Client: My target is a bacterial DUF3081 domain-containing protein: MKNELDPAKILHAYEVVMEHGTPTEHGKIYEGIEAFADYDGYNVYMRGNGVELKVGFHNTYHLEYDQEHLRDSFLKKVAMLSK

My starting design is a nanobody (VHH): EVQLVESGGGVVQPGGSLRLSCAASGFTSKVNIDYWYRQAAGIERELIASINPFGNTKYVDSVKGRFTISRDNSENTMYLQMNSLRAEDTGLYYCARRNFVPRSGGGGPFDSILYWGQGTLVTVSS

Backbone model:
């Protein structure tokens, strides 16, 4: 099991989606990863194919996924976007 | 060091306009949610406008149609355009920024930190 949450890579991937993505209802999507935020500005999100990462205030976060291989695939794709 | 510095406050007659600026410096991450708050005497500080990382905006009802939050492409400066000013708009106006940064030391991917400016005074009087 590799270290799944490299904060700098995840943040950079969010920035890549913001810069290069195409519009969605609440944000942008790039290479199958959607990045978006709440209207009130309390949370930012990344999601793809059955996986969602939510980051809130007070250093809270939540990673939802149906199966471990989907989480691993999501994190691999996020790492590829951060290059 | 990160900083937010407001400017553009002043004295204006009812029905007038002002544009407030908030200069941001020292931020390394471009993932930010930016806000304007105001505080009138004897009242707690009130959120009046926000703009998310994708440019989507939200306003409290009392300023809708009169105030516009915006941000430059570099996200170094945000603005509040205030039109049709009323006496009840008098107060100290603060910009604020929630900046998302990589978390050091583990426990999740990001920290979010809320920074405040010092405030700029807006007085609407005859």
């Amino acid at each position: 099991m590799k270290n799944e949450l490299d904060p700098a890579k995840i943040l950079h991937a969010y920035e890549v989606v913001m810069e290069h993505g195409t519009p969605t209802e609440h944000g942008k999507i790039y290479e199958g990863i959607e990045a978006f935020a709440d209207y009130d500005g309390y949370n930012v999100y990344m999601r793809g194919n059955g996986v969602e990462l939510k980051v809130g205030f007070h250093n809270t976060y939540h990673l939802e996924y149906d199966q471990e291989h989907l989480r691993d695939s999501f994190l691999k794709k996020v790492a590829m976007l951060s290059k | 060091e990160v900083q937010l510095v407001e400017s553009g406050g002043g004295v204006v007659q009812p029905g007038g306009s002002l544009r407030l600026s908030c200069a941001a410096s020292g931020f390394t991450s471009k993932v930010n949610i930016d806000y304007w708050y105001r505080q009138a005497a004897g009242i707690e500080r009130e959120l009046i406008a926000s703009i998310n990382p994708f440019g989507n905006t939200k306003y409290v009802d009392s300023v809708k149609g009169r105030f516009t939050i915006s941000r430059d492409n570099s996200e170094n400066t945000m603005y509040l355009q205030m039109n049709s000013l009323r006496a009840e708009d008098t107060g100290l106006y603060y910009c604020a920024r929630r900046n998302f940064v990589p978390r050091s030391g583990g426990g999740g991917p990001f920290d979010s930190i809320l920074y405040w400016g010092q405030g700029t005074l807006v007085t609407v009087s005859s």

How does it sit on the target?

Consultant: Every structure and binding outcome here is computed, not measured. Numbering is sequential along each chain, with no antibody scheme.

In the binder's CDR1, K30 forms a backbone hydrogen bond to target E15, V31 lies against target L11, Y14 and E15, and I33 meets target G41. In CDR2, P53 touches target M18 and A37, F54 sits between a helix and strands, and K58 forms a salt bridge with target D40. CDR3 brings R98, F100, P102, R103, P109 and F110 onto a largely nonpolar surface that includes target P7, I10, L11, V44, V55 and Y61.

Client: What does F54->L do in CDR2?

Consultant: It comes out behind the starting design in the prediction. The phenylalanine contacts target Y14, M18, G27, K28, A35 and F36, whereas the mutant cannot be placed reliably. Leucine is still hydrophobic, but probably cannot cover this patch as a flat ring does.

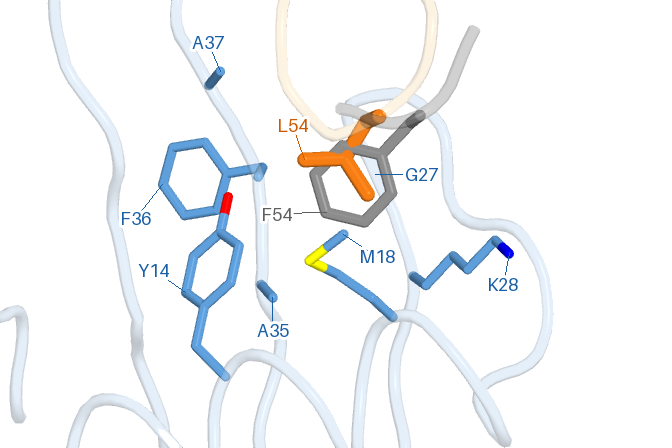
Binder F54->L, with the old side chain gray, the new one orange, and target residues including Y14, M18 and F36 blue. These views use one predicted model apiece and draw its polar contacts as dashes; the text follows the consensus of the predictions, so the two can differ.

Client: And F54->A?

Consultant: This is also a poorer predicted binder, with no dependable pose. Alanine removes the ring altogether, presumably leaving a gap beside target Y14 and M18.

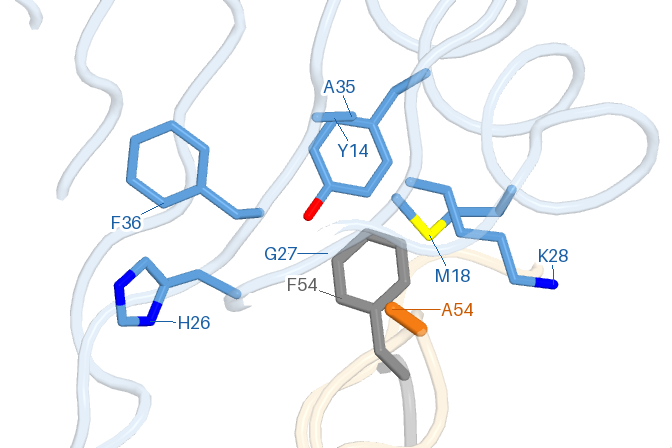
Binder F54->A near target Y14, M18, K28 and F36.

Client: What about P102->L in CDR3?

Consultant: It scores far below the starting design. The proline rests on the target helix at P7, A8 and L11, and the mutant's placement is uncertain. Leucine may be too bulky there, or the loop may need proline's rigidity.

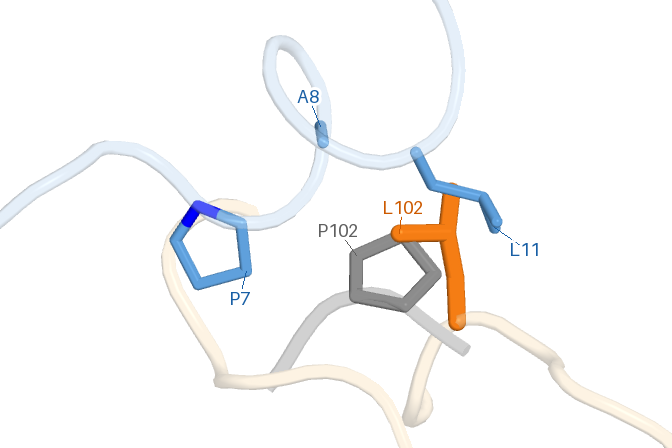
Binder P102->L beside target P7, A8 and L11.

Client: How does S29->H in CDR1 fare?

Consultant: It is predicted to be damaging. The serine only grazes target L11 and E15, and the mutant has no reliable pose, so the contacts don't explain the loss.

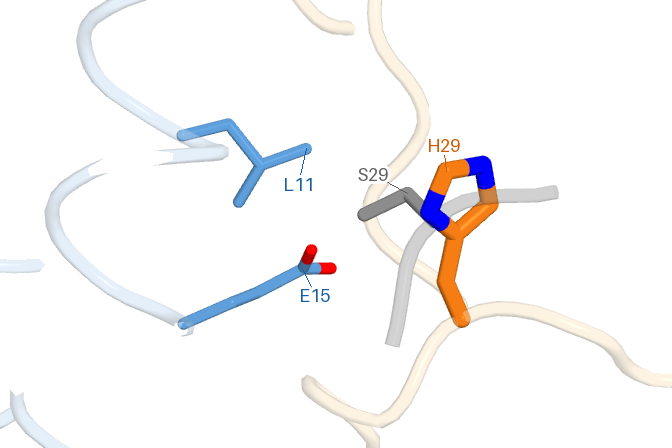
Binder S29->H with target L11 and E15.

Client: What happens with F54->N?

Consultant: It falls far behind in the prediction, so the starting sequence remains the working design. No trustworthy arrangement replaces the ring's contacts around target Y14, M18 and F36. The loss is larger than with leucine or alanine, suggesting that a polar amide suits this patch especially badly.

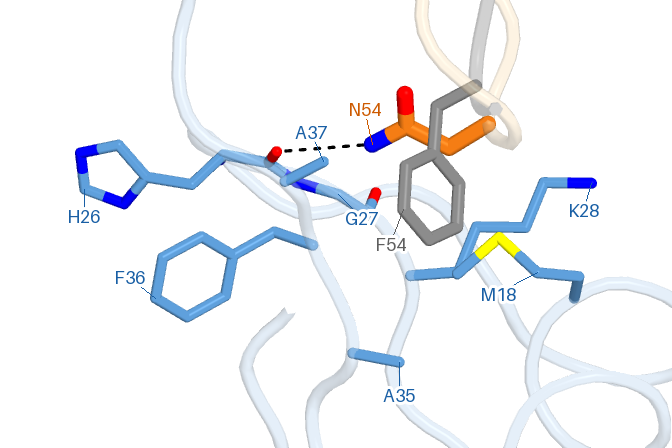
Binder F54->N near target M18, K28, A35 and F36.

Client: And I33->Y in CDR1?

Consultant: This mutant is a better predicted binder and becomes the working design. Isoleucine touches only target G41, while tyrosine lies along A37, D38, G41, Y42 and N43 and hydrogen bonds to the backbone of D38 and N43. A ring tipped with a hydroxyl seems well suited to a loop with available backbone groups.

Elsewhere, binder N52 gains a hydrogen bond to the backbone of target D38, binder F54 reaches target A37, and binder D111 meets target N59. Binder P53 loses contact with target M18.

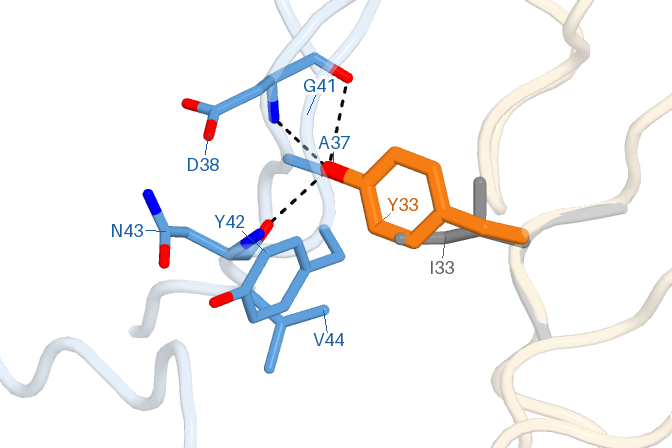
Binder I33->Y among target A37, D38, G41, Y42 and N43.

Client: What does P53->R do in CDR2?

Consultant: It scores far below the working design, which now carries Y33. The proline sits against target A37, and the mutant cannot be positioned with confidence. A long, charged arginine may not fit there, and could also change the turn that presents binder F54.

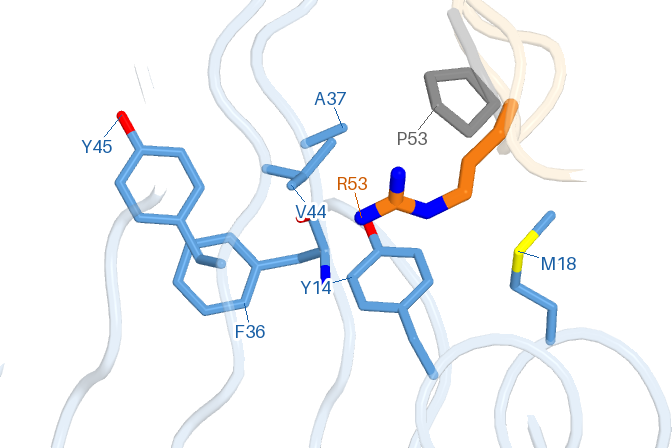
Binder P53->R, laid onto the earlier design's pose, near target M18, F36 and A37.

Client: How about F100->L in CDR3?

Consultant: That is predicted to be very damaging. The ring covers target V44 and V55, while the leucine's contacts are uncertain. The smaller side chain probably cannot span those nonpolar strand residues as well.

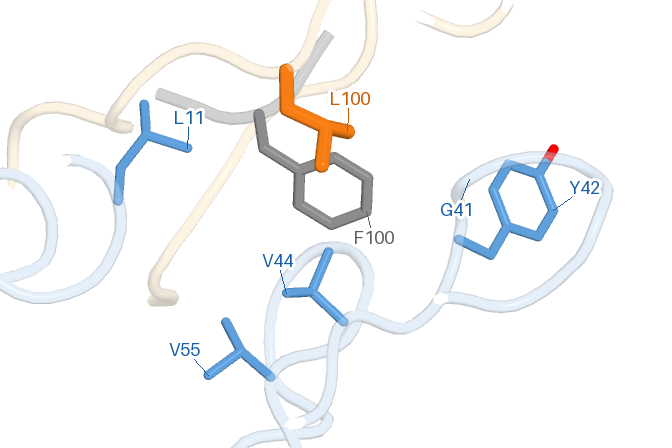
Binder F100->L with target L11, V44 and V55.

Client: What does F54->L do with Y33 in place?

Consultant: It comes out far behind in the prediction and lacks a credible pose. Here the phenylalanine touches its original patch plus target A37. The added CDR1 contacts apparently cannot make up for losing that ring.

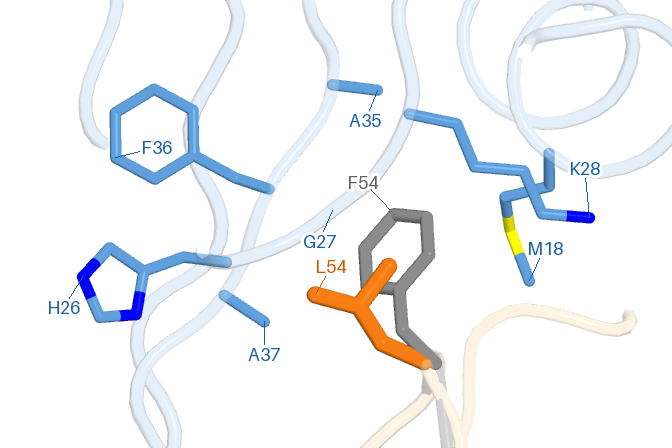
Binder F54->L, laid onto the earlier design's pose, near target M18, F36 and A37.

Client: And P109->G in CDR3?

Consultant: It is a much poorer predicted binder. In the working design, the proline nestles against target I10, L53, V55 and Y61, but the mutant has no clear placement. Glycine removes nonpolar surface and loosens the backbone, and either could matter.

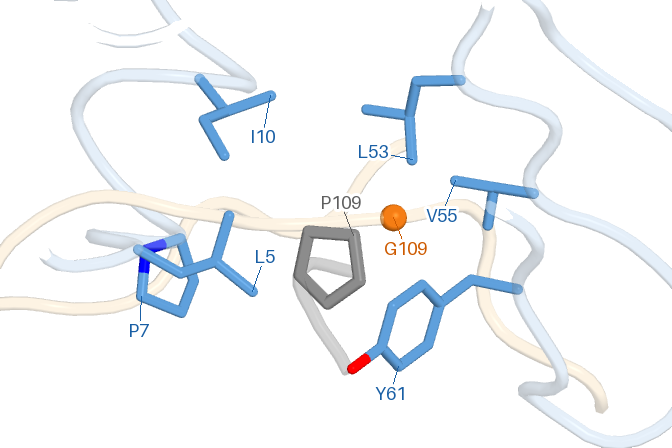
Binder P109->G, laid onto the earlier design's pose, with target I10, L53, V55 and Y61.

Client: What about V31->N in CDR1?

Consultant: This scores far below the working design. Valine leans on target L11 and Y14, and where asparagine would sit is unresolved. Burying an amide against that hydrophobic helix face probably costs hydrogen bonds to water without replacing them.

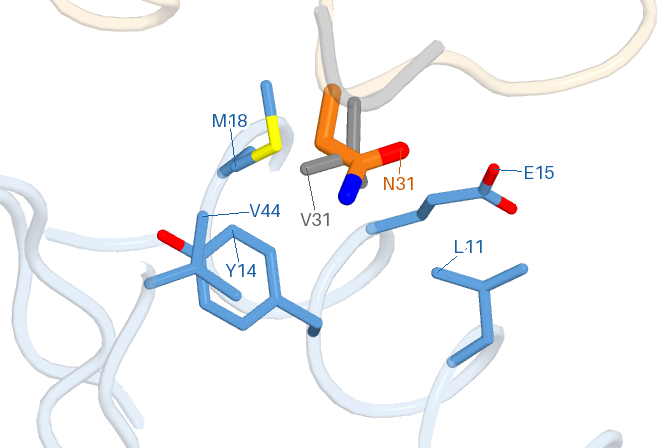
Binder V31->N, laid onto the earlier design's pose, beside target L11, Y14 and E15.

Client: How does N56->S in CDR2 compare?

Consultant: It is predicted to be tolerated, scoring about level, and the working design keeps N56. Both side chains touch target Y39. Binder Y35 trades a hydrogen bond to the backbone of target G41 for contact with target Y42, while binder Y33 loses packing against target A37 and D38. Either small polar residue seems adequate here.

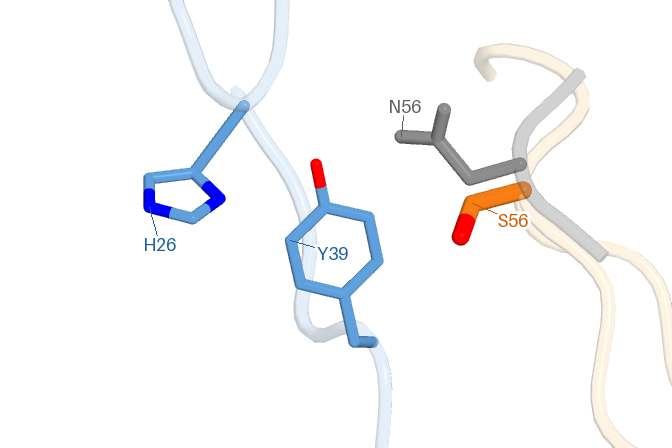
Binder N56->S with target H26 and Y39.

Client: What happens with P109->T?

Consultant: It lands far behind in the prediction, with no reliable counterpart to proline's contacts on target I10, L53, V55 and Y61. Threonine is similar in size, so the likely costs are its polar hydroxyl and the missing ring constraint.

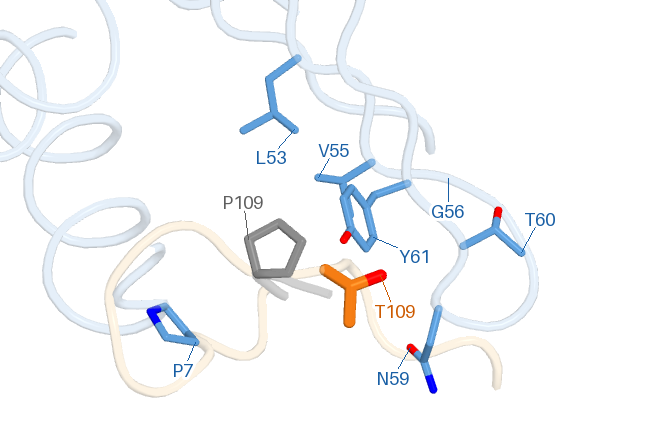
Binder P109->T, laid onto the earlier design's pose, near target L53, V55 and Y61.

Client: And V101->K in CDR3?

Consultant: It comes out ahead in the prediction and joins Y33 in the working design. Valine and lysine both merely brush target L11, so direct contact doesn't explain the gain. Binder V31 shifts from target L11 to V44, binder P109 leaves target I10 and L53 and gains P7, and binder F110 picks up target L5. The loops may be settling differently.

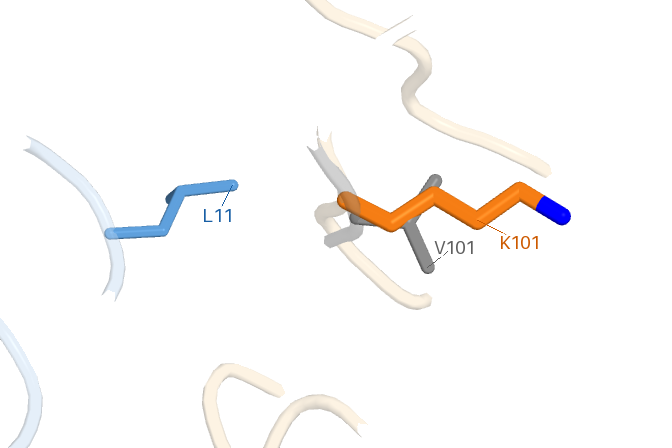
Binder V101->K beside target L11.

Client: What does P109->L do?

Consultant: It scores below the new working design. Leucine keeps proline's contacts with target L5, P7 and Y61 and adds L53 and V55. Binder F110 gains target V44, but binder V31 moves from target V44 back to L11, and binder Y33 and N52 lose packing on target N43 and A37, respectively. A nonpolar replacement seems to suit this site more than glycine or threonine, though its bulk may displace other contacts.

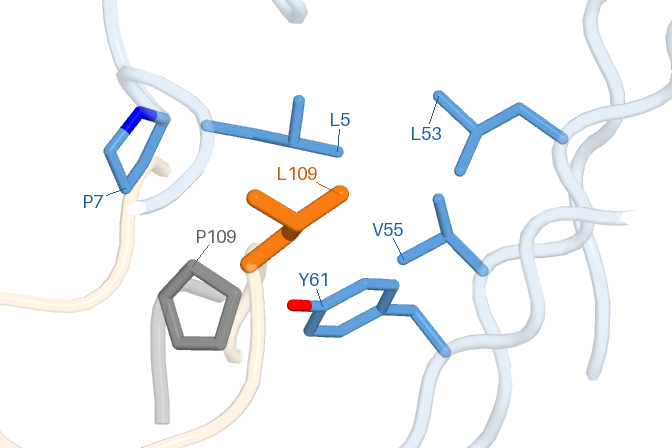
Binder P109->L among target L5, P7, L53, V55 and Y61.

Client: How about Y33->F?

Consultant: It is a poorer predicted binder, so Y33 stays. Tyrosine lies against target G41, Y42 and N43, whereas phenylalanine touches A37, G41 and V44 and cannot make the hydrogen bonds to the D38 and N43 backbone. Binder Y35, N52 and P53 gain contacts with target D40, Y39 and M18, respectively, while binder V31 and F110 lose target V44 and L5. Since the mutation removes only the hydroxyl, its hydrogen bonds probably matter.

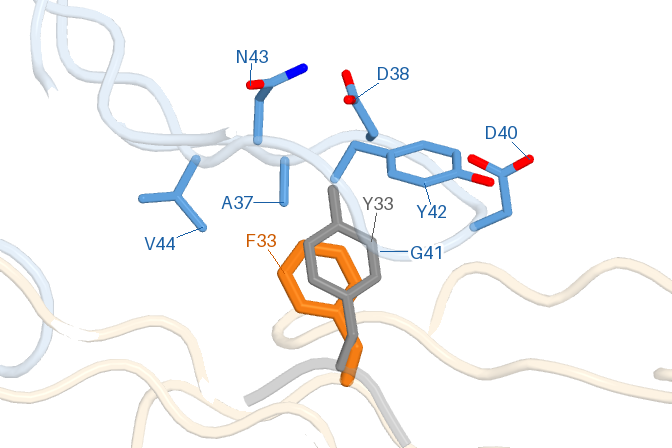
Binder Y33->F with target A37, D38, G41, N43 and V44.

Client: Which design is best overall?

Consultant: The one carrying I33->Y/V101->K: EVQLVESGGGVVQPGGSLRLSCAASGFTSKVNYDYWYRQAAGIERELIASINPFGNTKYVDSVKGRFTISRDNSENTMYLQMNSLRAEDTGLYYCARRNFKPRSGGGGPFDSILYWGQGTLVTVSS

It scores far above the starting design, although its predicted interface is only moderately confident.

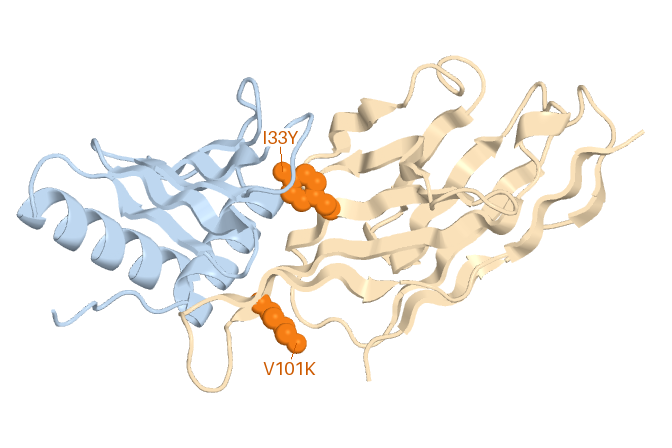
The whole final complex, with the target pale blue, the binder pale orange, and the side chains from I33->Y/V101->K as orange spheres.

Client: So what does this target want from a binder?

Consultant: The predictions favor aromatic side chains at binder positions 33, 54 and 100: tyrosine to hydrogen bond with the backbone of target D38 and N43, phenylalanine against target Y14, M18 and F36, and another phenylalanine over target V44 and V55. Around them, they favor the binder's compact, nonpolar V31, P53, P102 and P109. They prefer lysine to valine at binder position 101, for unclear reasons, and accept asparagine or serine at 56.

On the binder, they argue against shrinking the aromatics, removing the Y33 hydroxyl, replacing those prolines, putting histidine at 29, or introducing polar side chains at 31, 54 or 109.